# Mutations in a nanobody designed against an AlpA family regulator

The target is an AlpA family transcriptional regulator from Bradyrhizobium.

Target sequence: MATRPEITGRKTQSTVTLMAYSIEQFCQAHGISIDLYFKMQRQGLGPATMKVGSRTLISVEAAAAWRRERESDAKNFTAAE

Starting nanobody, numbered sequentially along the chain: EVQLLESGGGEVQPGGSLRLSCAASGFTFSDAAMSWYRQAPGKQREWVSTIISTGRTGYAESVKGRFTISRDNAKNTLYLQMSSLRAEDTAVYYCAKNNFYYDESTGRYKLSAYWGQGTLVTVKP

Predicted starting complex, target first:
Amino acid sequence: MATRPEITGRKTQSTVTLMAYSIEQFCQAHGISIDLYFKMQRQGLGPATMKVGSRTLISVEAAAAWRRERESDAKNFTAAE
Amino acid sequence: EVQLLESGGGEVQPGGSLRLSCAASGFTFSDAAMSWYRQAPGKQREWVSTIISTGRTGYAESVKGRFTISRDNAKNTLYLQMSSLRAEDTAVYYCAKNNFYYDESTGRYKLSAYWGQGTLVTVKP
């Protein structure tokens, strides 16, 4: 397919469900800064990634696993100290 | 109160092995991401390895293939198996509990850590 299909006012919704995030999309969707994302990745705390050509993507499944890990941290959250 | 107590440091010859332990209390250990950091004299503290609650691990490039992080959730204990030790591995090693928290002043999530007191590893030249 050479171009995105036009079906509605939202061109991204025609026939393809988004299965992976870009780094920017991941950060926006999860309320974290890009700087925090890279800090986490450098310390083994970020989501698993995949390379597609030169692009780094985070699958929906990897993002979900990452969210579960962070929910566990929230149960132990003590930042108020 | 989060408490972390490292042990297992000592002197070792180059090429030798040591196993560090960190006894943890004051939080649900099985839910936490845990890490090792180290600080050599006159240098900044650097990340060594992380193991998250699911068991996924990460390593700094300088230790990959030589160090193995592990956890025993029944004993609330974090481990670092160090092998093929080199002089540049000499440092105080710190156990850390990583925290992911919401910072209301910035409206964003942030990362911090609780630290142990450290255990000294000396690899003889």

All structures and binding outcomes here come from computation, not experiment.

## Design 1: F100Y+Y102Q

F100Y+Y102Q is expected to weaken the complex relative to the starting nanobody, which serves as the reference. In the binder's CDR3 loop, F100 rests against target I32, M40, W66, R70 and D73, while Y102 only grazes target F77. The mutant cannot be placed reliably. An added hydroxyl may suit the partly nonpolar site poorly, but either mutation could be responsible, and neither is kept.

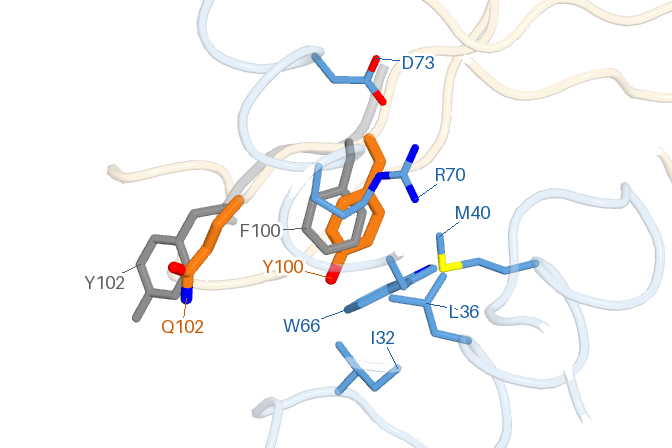
F100Y+Y102Q near target I32, M40, W66 and R70, with old side chains in gray, new ones in orange and target residues in blue. Here and below, any dashes link polar atoms that lie close in one sampled model; the text counts only contacts that most of the models share.

## Design 2: R56Q

With R56Q, the binder is predicted to hold the target less firmly. R56, in CDR2, forms a salt bridge with target E69 and a hydrogen bond to the backbone of target G46. Glutamine is shorter and neutral, so it probably cannot fill both roles, although the mutant's binding geometry is uncertain. R56 stays.

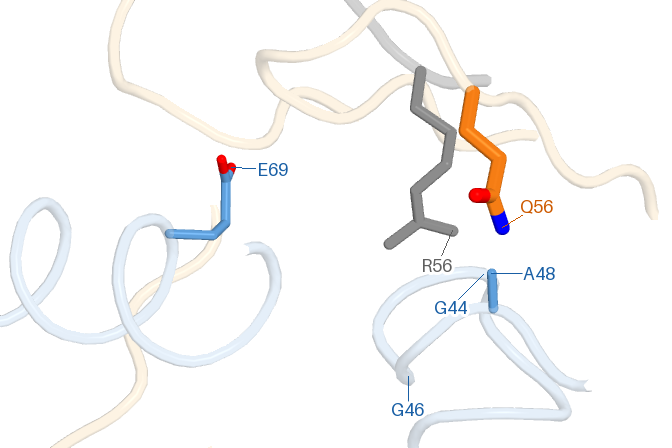
R56Q with target G44, G46, A48 and E69.

## Design 3: R108H

The binder is altered by R108H, and its predicted grip stays about as it was. This CDR3 arginine skims target G31, I32 and S33, whereas histidine skims only G31. Binder L111 gains a backbone hydrogen bond to target K39, without evident benefit. Position 108 seems peripheral, and the reference is unchanged.

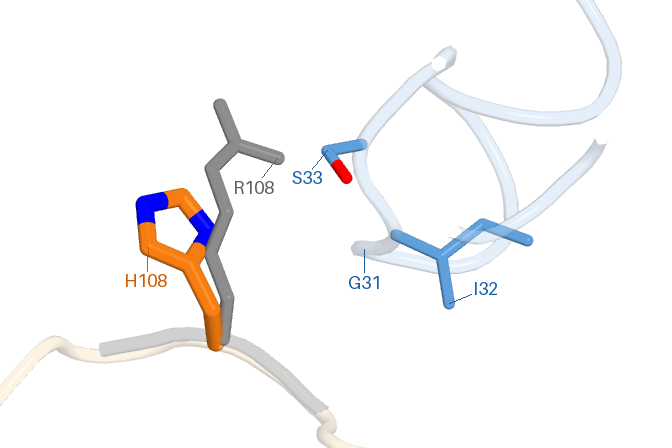
R108H beside target G31, I32 and S33.

## Design 4: E104R+K110G

In the presence of E104R+K110G, modelled binding appears enhanced. Both positions lie in CDR3. Residue 104 has no lasting target contact before or after, and residue 110 brushes target L36 in either form.

The backbone of binder L111 gains a hydrogen bond to target K39, but that bond brings no advantage in design 3, so the contacts do not fully explain the result. Glycine may let the loop settle more comfortably. This design becomes the reference.

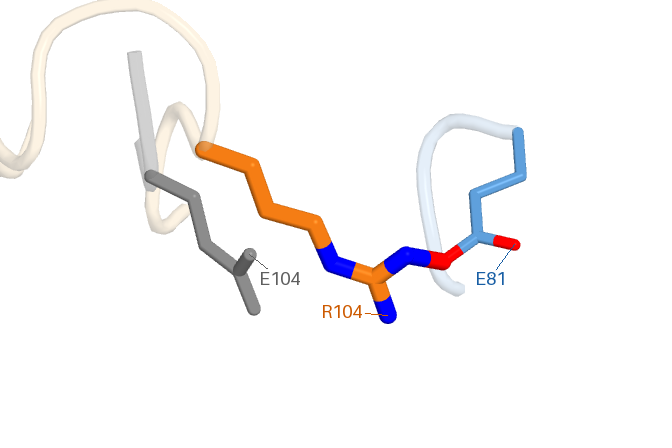
E104R with target E81.

## Design 5: F100E+Y101V

F100E+Y101V is expected to weaken the complex greatly. In the current reference, binder F100 lies against target M40 and R70, while its neighbor Y101 has no stable partner. No dependable arrangement emerges for the mutant. Placing a carboxylate where a ring meets methionine is the likelier cause, though the mutations are not separated. Both are discarded.

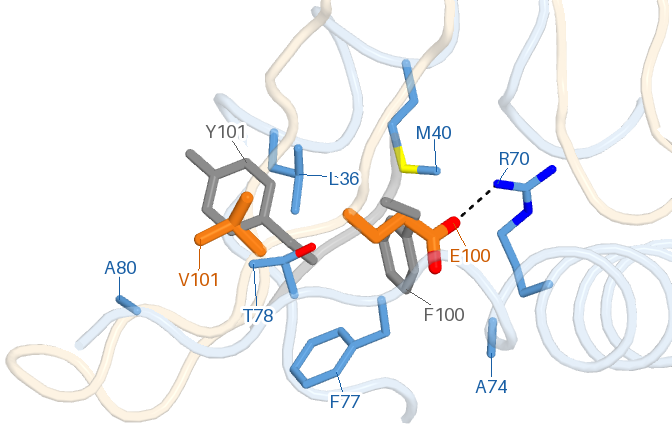
F100E+Y101V with target M40, R70, F77 and A80.

## Design 6: L111D

With L111D, the binder is predicted to hold the target far less firmly. L111, in CDR3, nestles against target K39, M40 and L45, in addition to its backbone bond to K39. The mutant's position is unresolved, but aspartate would offer less nonpolar surface and bring a charge that is costly to remove from water. Leucine is retained.

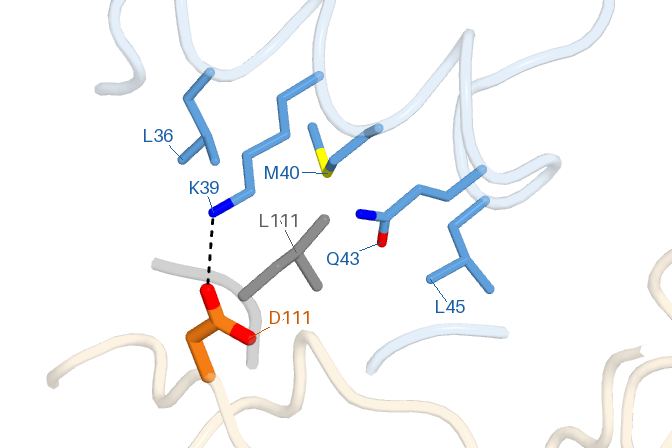
L111D among target L36, K39, M40, Q43 and L45.

## Design 7: N99I+Y101I

The binder is altered by N99I+Y101I, which loosens its predicted grip. Neither original CDR3 residue touches the target consistently, and the mutant has no trustworthy placement, so contacts offer no explanation. Branched side chains on both sides of binder F100 might distort the loop that presents it. The reference stands.

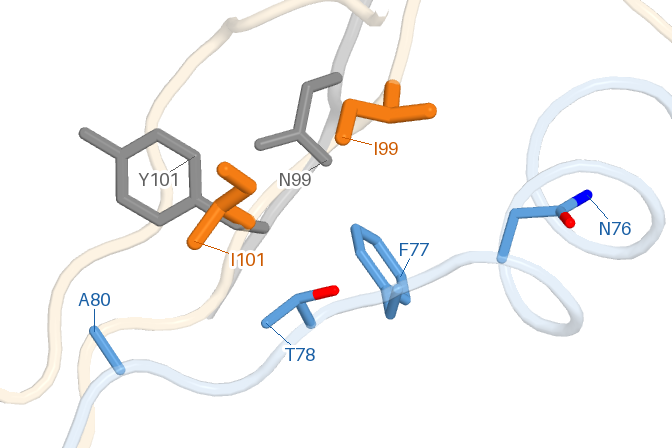
N99I+Y101I with target N76, F77, T78 and A80.

## Design 8: Y101G

In the presence of Y101G, computed binding appears essentially unaffected. The tyrosine has no persistent contact, and glycine only just reaches target F77. The ring therefore seems dispensable, suggesting that designs 5 and 7 suffer from their other mutation or from a branched residue at binder position 101. Y101G is not carried forward.

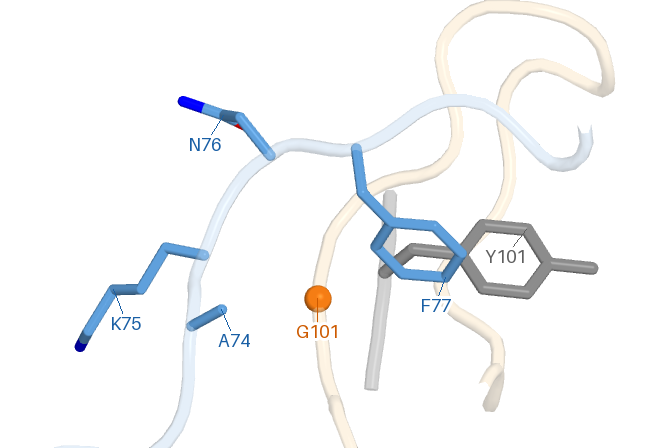
Y101G with target A74, K75, N76 and F77.

## Design 9: T54N+F100V

T54N+F100V is expected to weaken the complex severely. T54, in CDR2, makes only glancing contact with target E69, whereas F100 leans on target M40 and R70. The mutant cannot be positioned with confidence. Valine is nonpolar but may be too short to replace the ring, though T54N could also contribute. Neither is adopted.

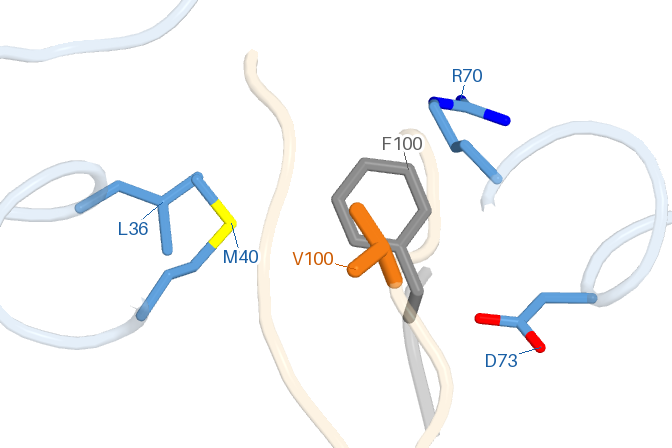
F100V with target L36, M40, R70 and D73.

## Design 10: R104E

With R104E, the binder is predicted to hold the target about as firmly. This restores the starting residue, and neither side chain engages the target steadily. Since reversing the charge matters so little, K110G probably accounts for the gain in design 4. The reference keeps R104.

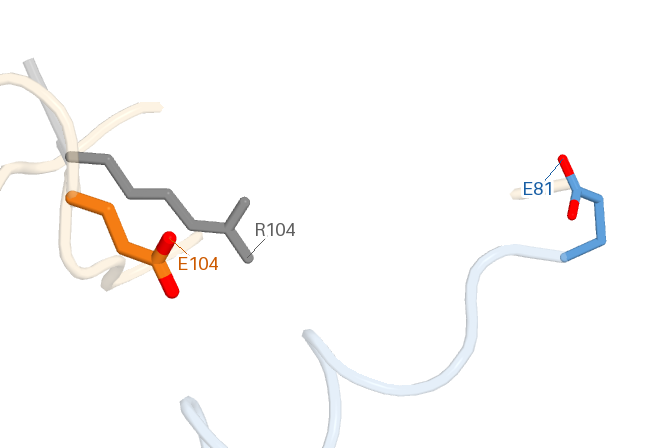
R104E with target E81.

## Design 11: T50H

The binder is altered by T50H, and its predicted grip is much loosened. T50, in CDR2, hydrogen bonds to the backbone of target Q43 and sits against target G44. Such a close approach to the main chain may leave no room for an imidazole ring, although the mutant yields no reliable complex to inspect. T50 stays.

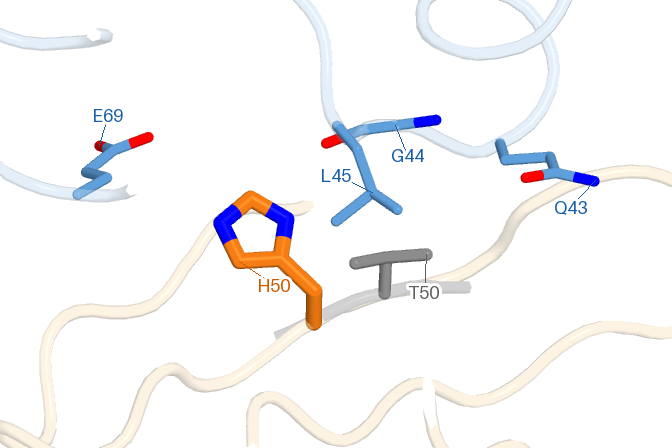
T50H with target Q43, G44, L45 and E69.

## Design 12: D31S+S53F

In the presence of D31S+S53F, modelled binding appears little changed. D31, in CDR1, lightly touches target S72, D73, K75 and N76. Serine instead settles against S72, forming hydrogen bonds that involve the backbone of each. In CDR2, phenylalanine at 53 covers target E69 and S72, where serine only grazes S72.

The added contacts bring no net gain, perhaps because covering polar groups costs as much as it returns. The pair is not kept.

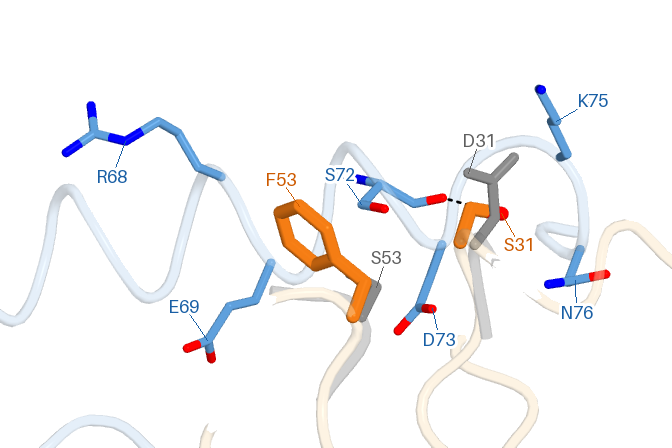
D31S+S53F with target E69, S72, D73 and N76.

## Design 13: T50G+Y102L

T50G+Y102L is expected to weaken the complex sharply. Glycine has no side chain to reproduce the threonine's bond to the target Q43 backbone or its fit against G44, while binder Y102 has no regular contact to lose. The mutant's geometry is uncertain, but T50G is the more plausible cause. Both mutations are dropped.

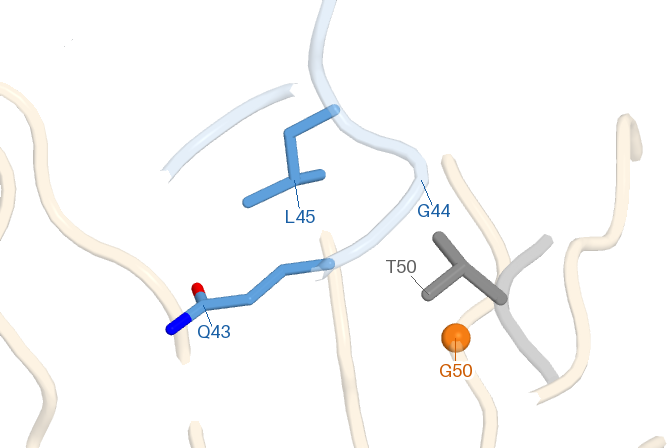
T50G beside target Q43, G44 and L45.

## Design 14: D31G+T54S

With D31G+T54S, the binder is predicted to hold the target more firmly. The faint contacts of binder D31 give way to a hydrogen bond between the backbones of G31 and target D73. Residue 54 still only brushes target E69. Elsewhere, binder K97 gains a salt bridge to D73, while binder A33 loses its backbone bond to D73 and binder R56 its salt bridge to E69.

Removing a negative charge near target D73 may ease the approach of CDR1. However, design 12 also removes that charge without a gain, so glycine's flexibility or T54S may matter too. The double mutant becomes the reference.

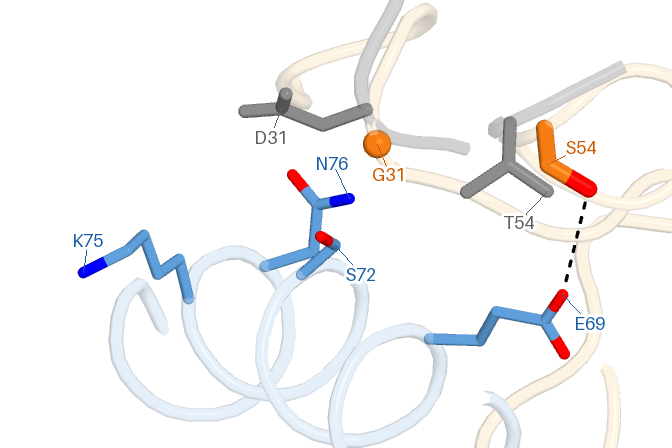
D31G+T54S with target E69, S72, K75 and N76.

## Design 15: G58N

The binder is altered by G58N, and its computed grip slackens. G58, in CDR2, has no sustained contact, whereas asparagine presses against target G44 and hydrogen bonds to its backbone. These additions do not explain the loss, which might reflect strain in accommodating a side chain. Glycine is retained.

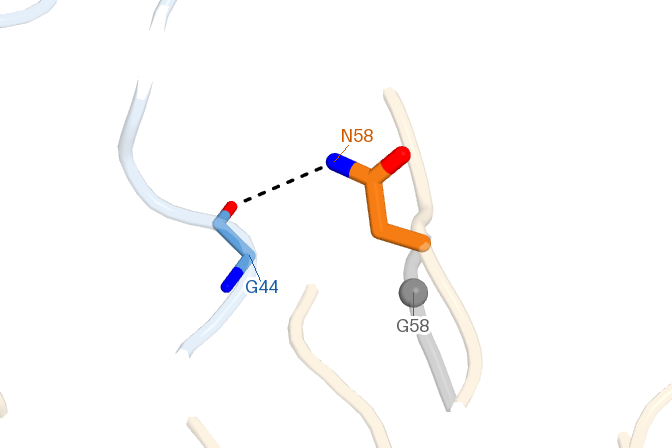
G58N beside target G44.

## Design 16: G26F+L111Y

In the presence of G26F+L111Y, predicted binding appears greatly diminished. G26, in CDR1, has no steady partner, while L111 fits against target K39 and L45 and keeps its backbone bond to K39. No convincing placement is found for the mutant. Tyrosine may be too bulky or polar for the leucine's site, though G26F could also disturb CDR1. The reference is unchanged.

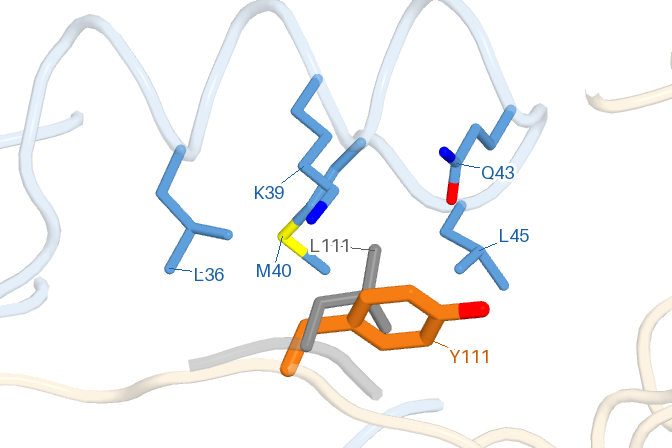
L111Y among target L36, K39, M40, Q43 and L45.

## Design 17: I52T

I52T is expected to strengthen the complex. In CDR2, isoleucine lies against target E69 but offers its carboxylate no polar partner. Threonine preserves the contact and adds a hydrogen bond. Binder S54 now also rests on E69, R56 regains its salt bridge to it, and F100 gains contact with target L45. The smaller, hydroxyl-bearing side chain seems to help CDR2 gather around the glutamate. This design becomes the reference.

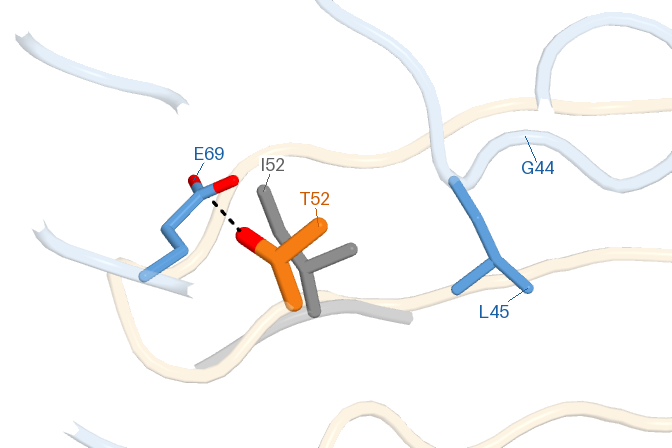
I52T with target G44, L45 and E69.

## Design 18: T28E+A32R

With T28E+A32R, the binder is predicted to hold the target much less firmly. In CDR1, residue 28 loses its backbone hydrogen bond to target N76. A32 only skims target D73 and N76, whereas arginine lies against D73 and bonds to its backbone. Binder A33 also recovers its backbone bond to D73.

The lost N76 bond or a shifted loop may outweigh these gains, but the contacts do not clearly account for so large a decline. Neither mutation is kept.

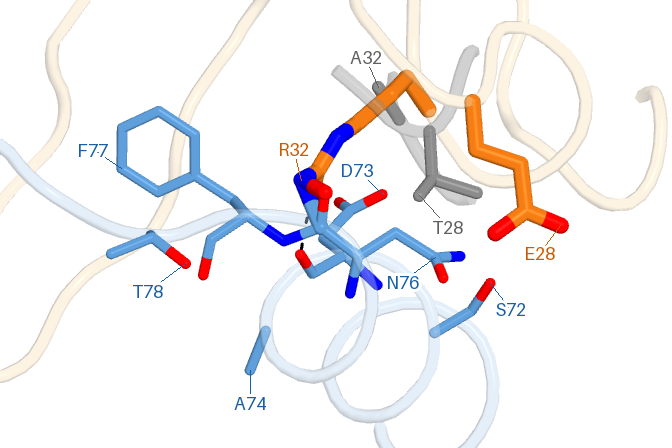
T28E+A32R with target S72, D73, N76 and F77.

## The resulting nanobody

The best design overall is design 17, which carries D31G+I52T+T54S+E104R+K110G. It is predicted to bind far better than the starting nanobody, with moderate confidence in the modelled interface.

Final sequence: EVQLLESGGGEVQPGGSLRLSCAASGFTFSGAAMSWYRQAPGKQREWVSTITSSGRTGYAESVKGRFTISRDNAKNTLYLQMSSLRAEDTAVYYCAKNNFYYDRSTGRYGLSAYWGQGTLVTVKP

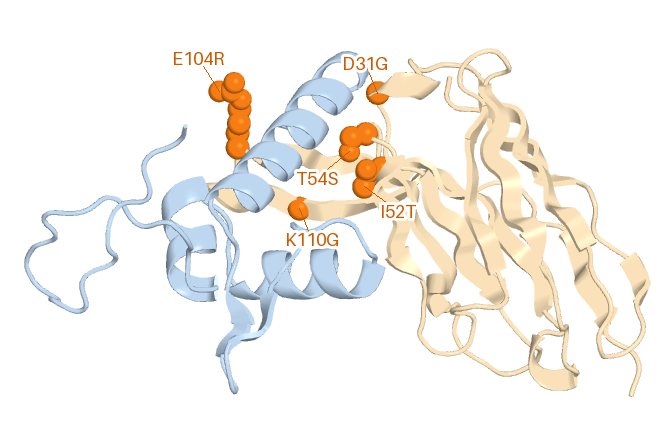
The final complex, with the target in pale blue, the binder in pale orange and side chains that differ from the start as orange spheres.

## What this target wants from a binder

The predictions favor nonpolar CDR3 side chains against target M40 and L45, specifically phenylalanine at 100 and leucine at 111. Every design that replaces either fares worse, although only L111D is tested alone.

In CDR2, they favor threonine at 50 against the target Q43 backbone, and hydrogen bond donors around target E69: threonine at 52 and arginine at 56, joined by serine at 54. Framework Y37 and W47 also bond to target Q43, and the backbones of binder Y102 and R104 meet target A80 in the final model, but the worth of these contacts is untested.

In CDR1, the favored arrangement uses the backbones of residues 28 and 31 to reach target N76 and D73. Glycines at binder positions 31 and 110 accompany predicted gains, each as part of a pair, while positions 101, 104 and 108 tolerate the single mutations tried.

The predictions disfavor charge at the nonpolar anchors, a ring or probably a missing side chain at 50, loss of the arginine at 56, asparagine at 58, and the pairs N99I+Y101I and T28E+A32R. Extra contacts alone do not ensure better predicted binding. The clearest gain from a single mutation comes from giving an existing contact with target E69 a small polar partner.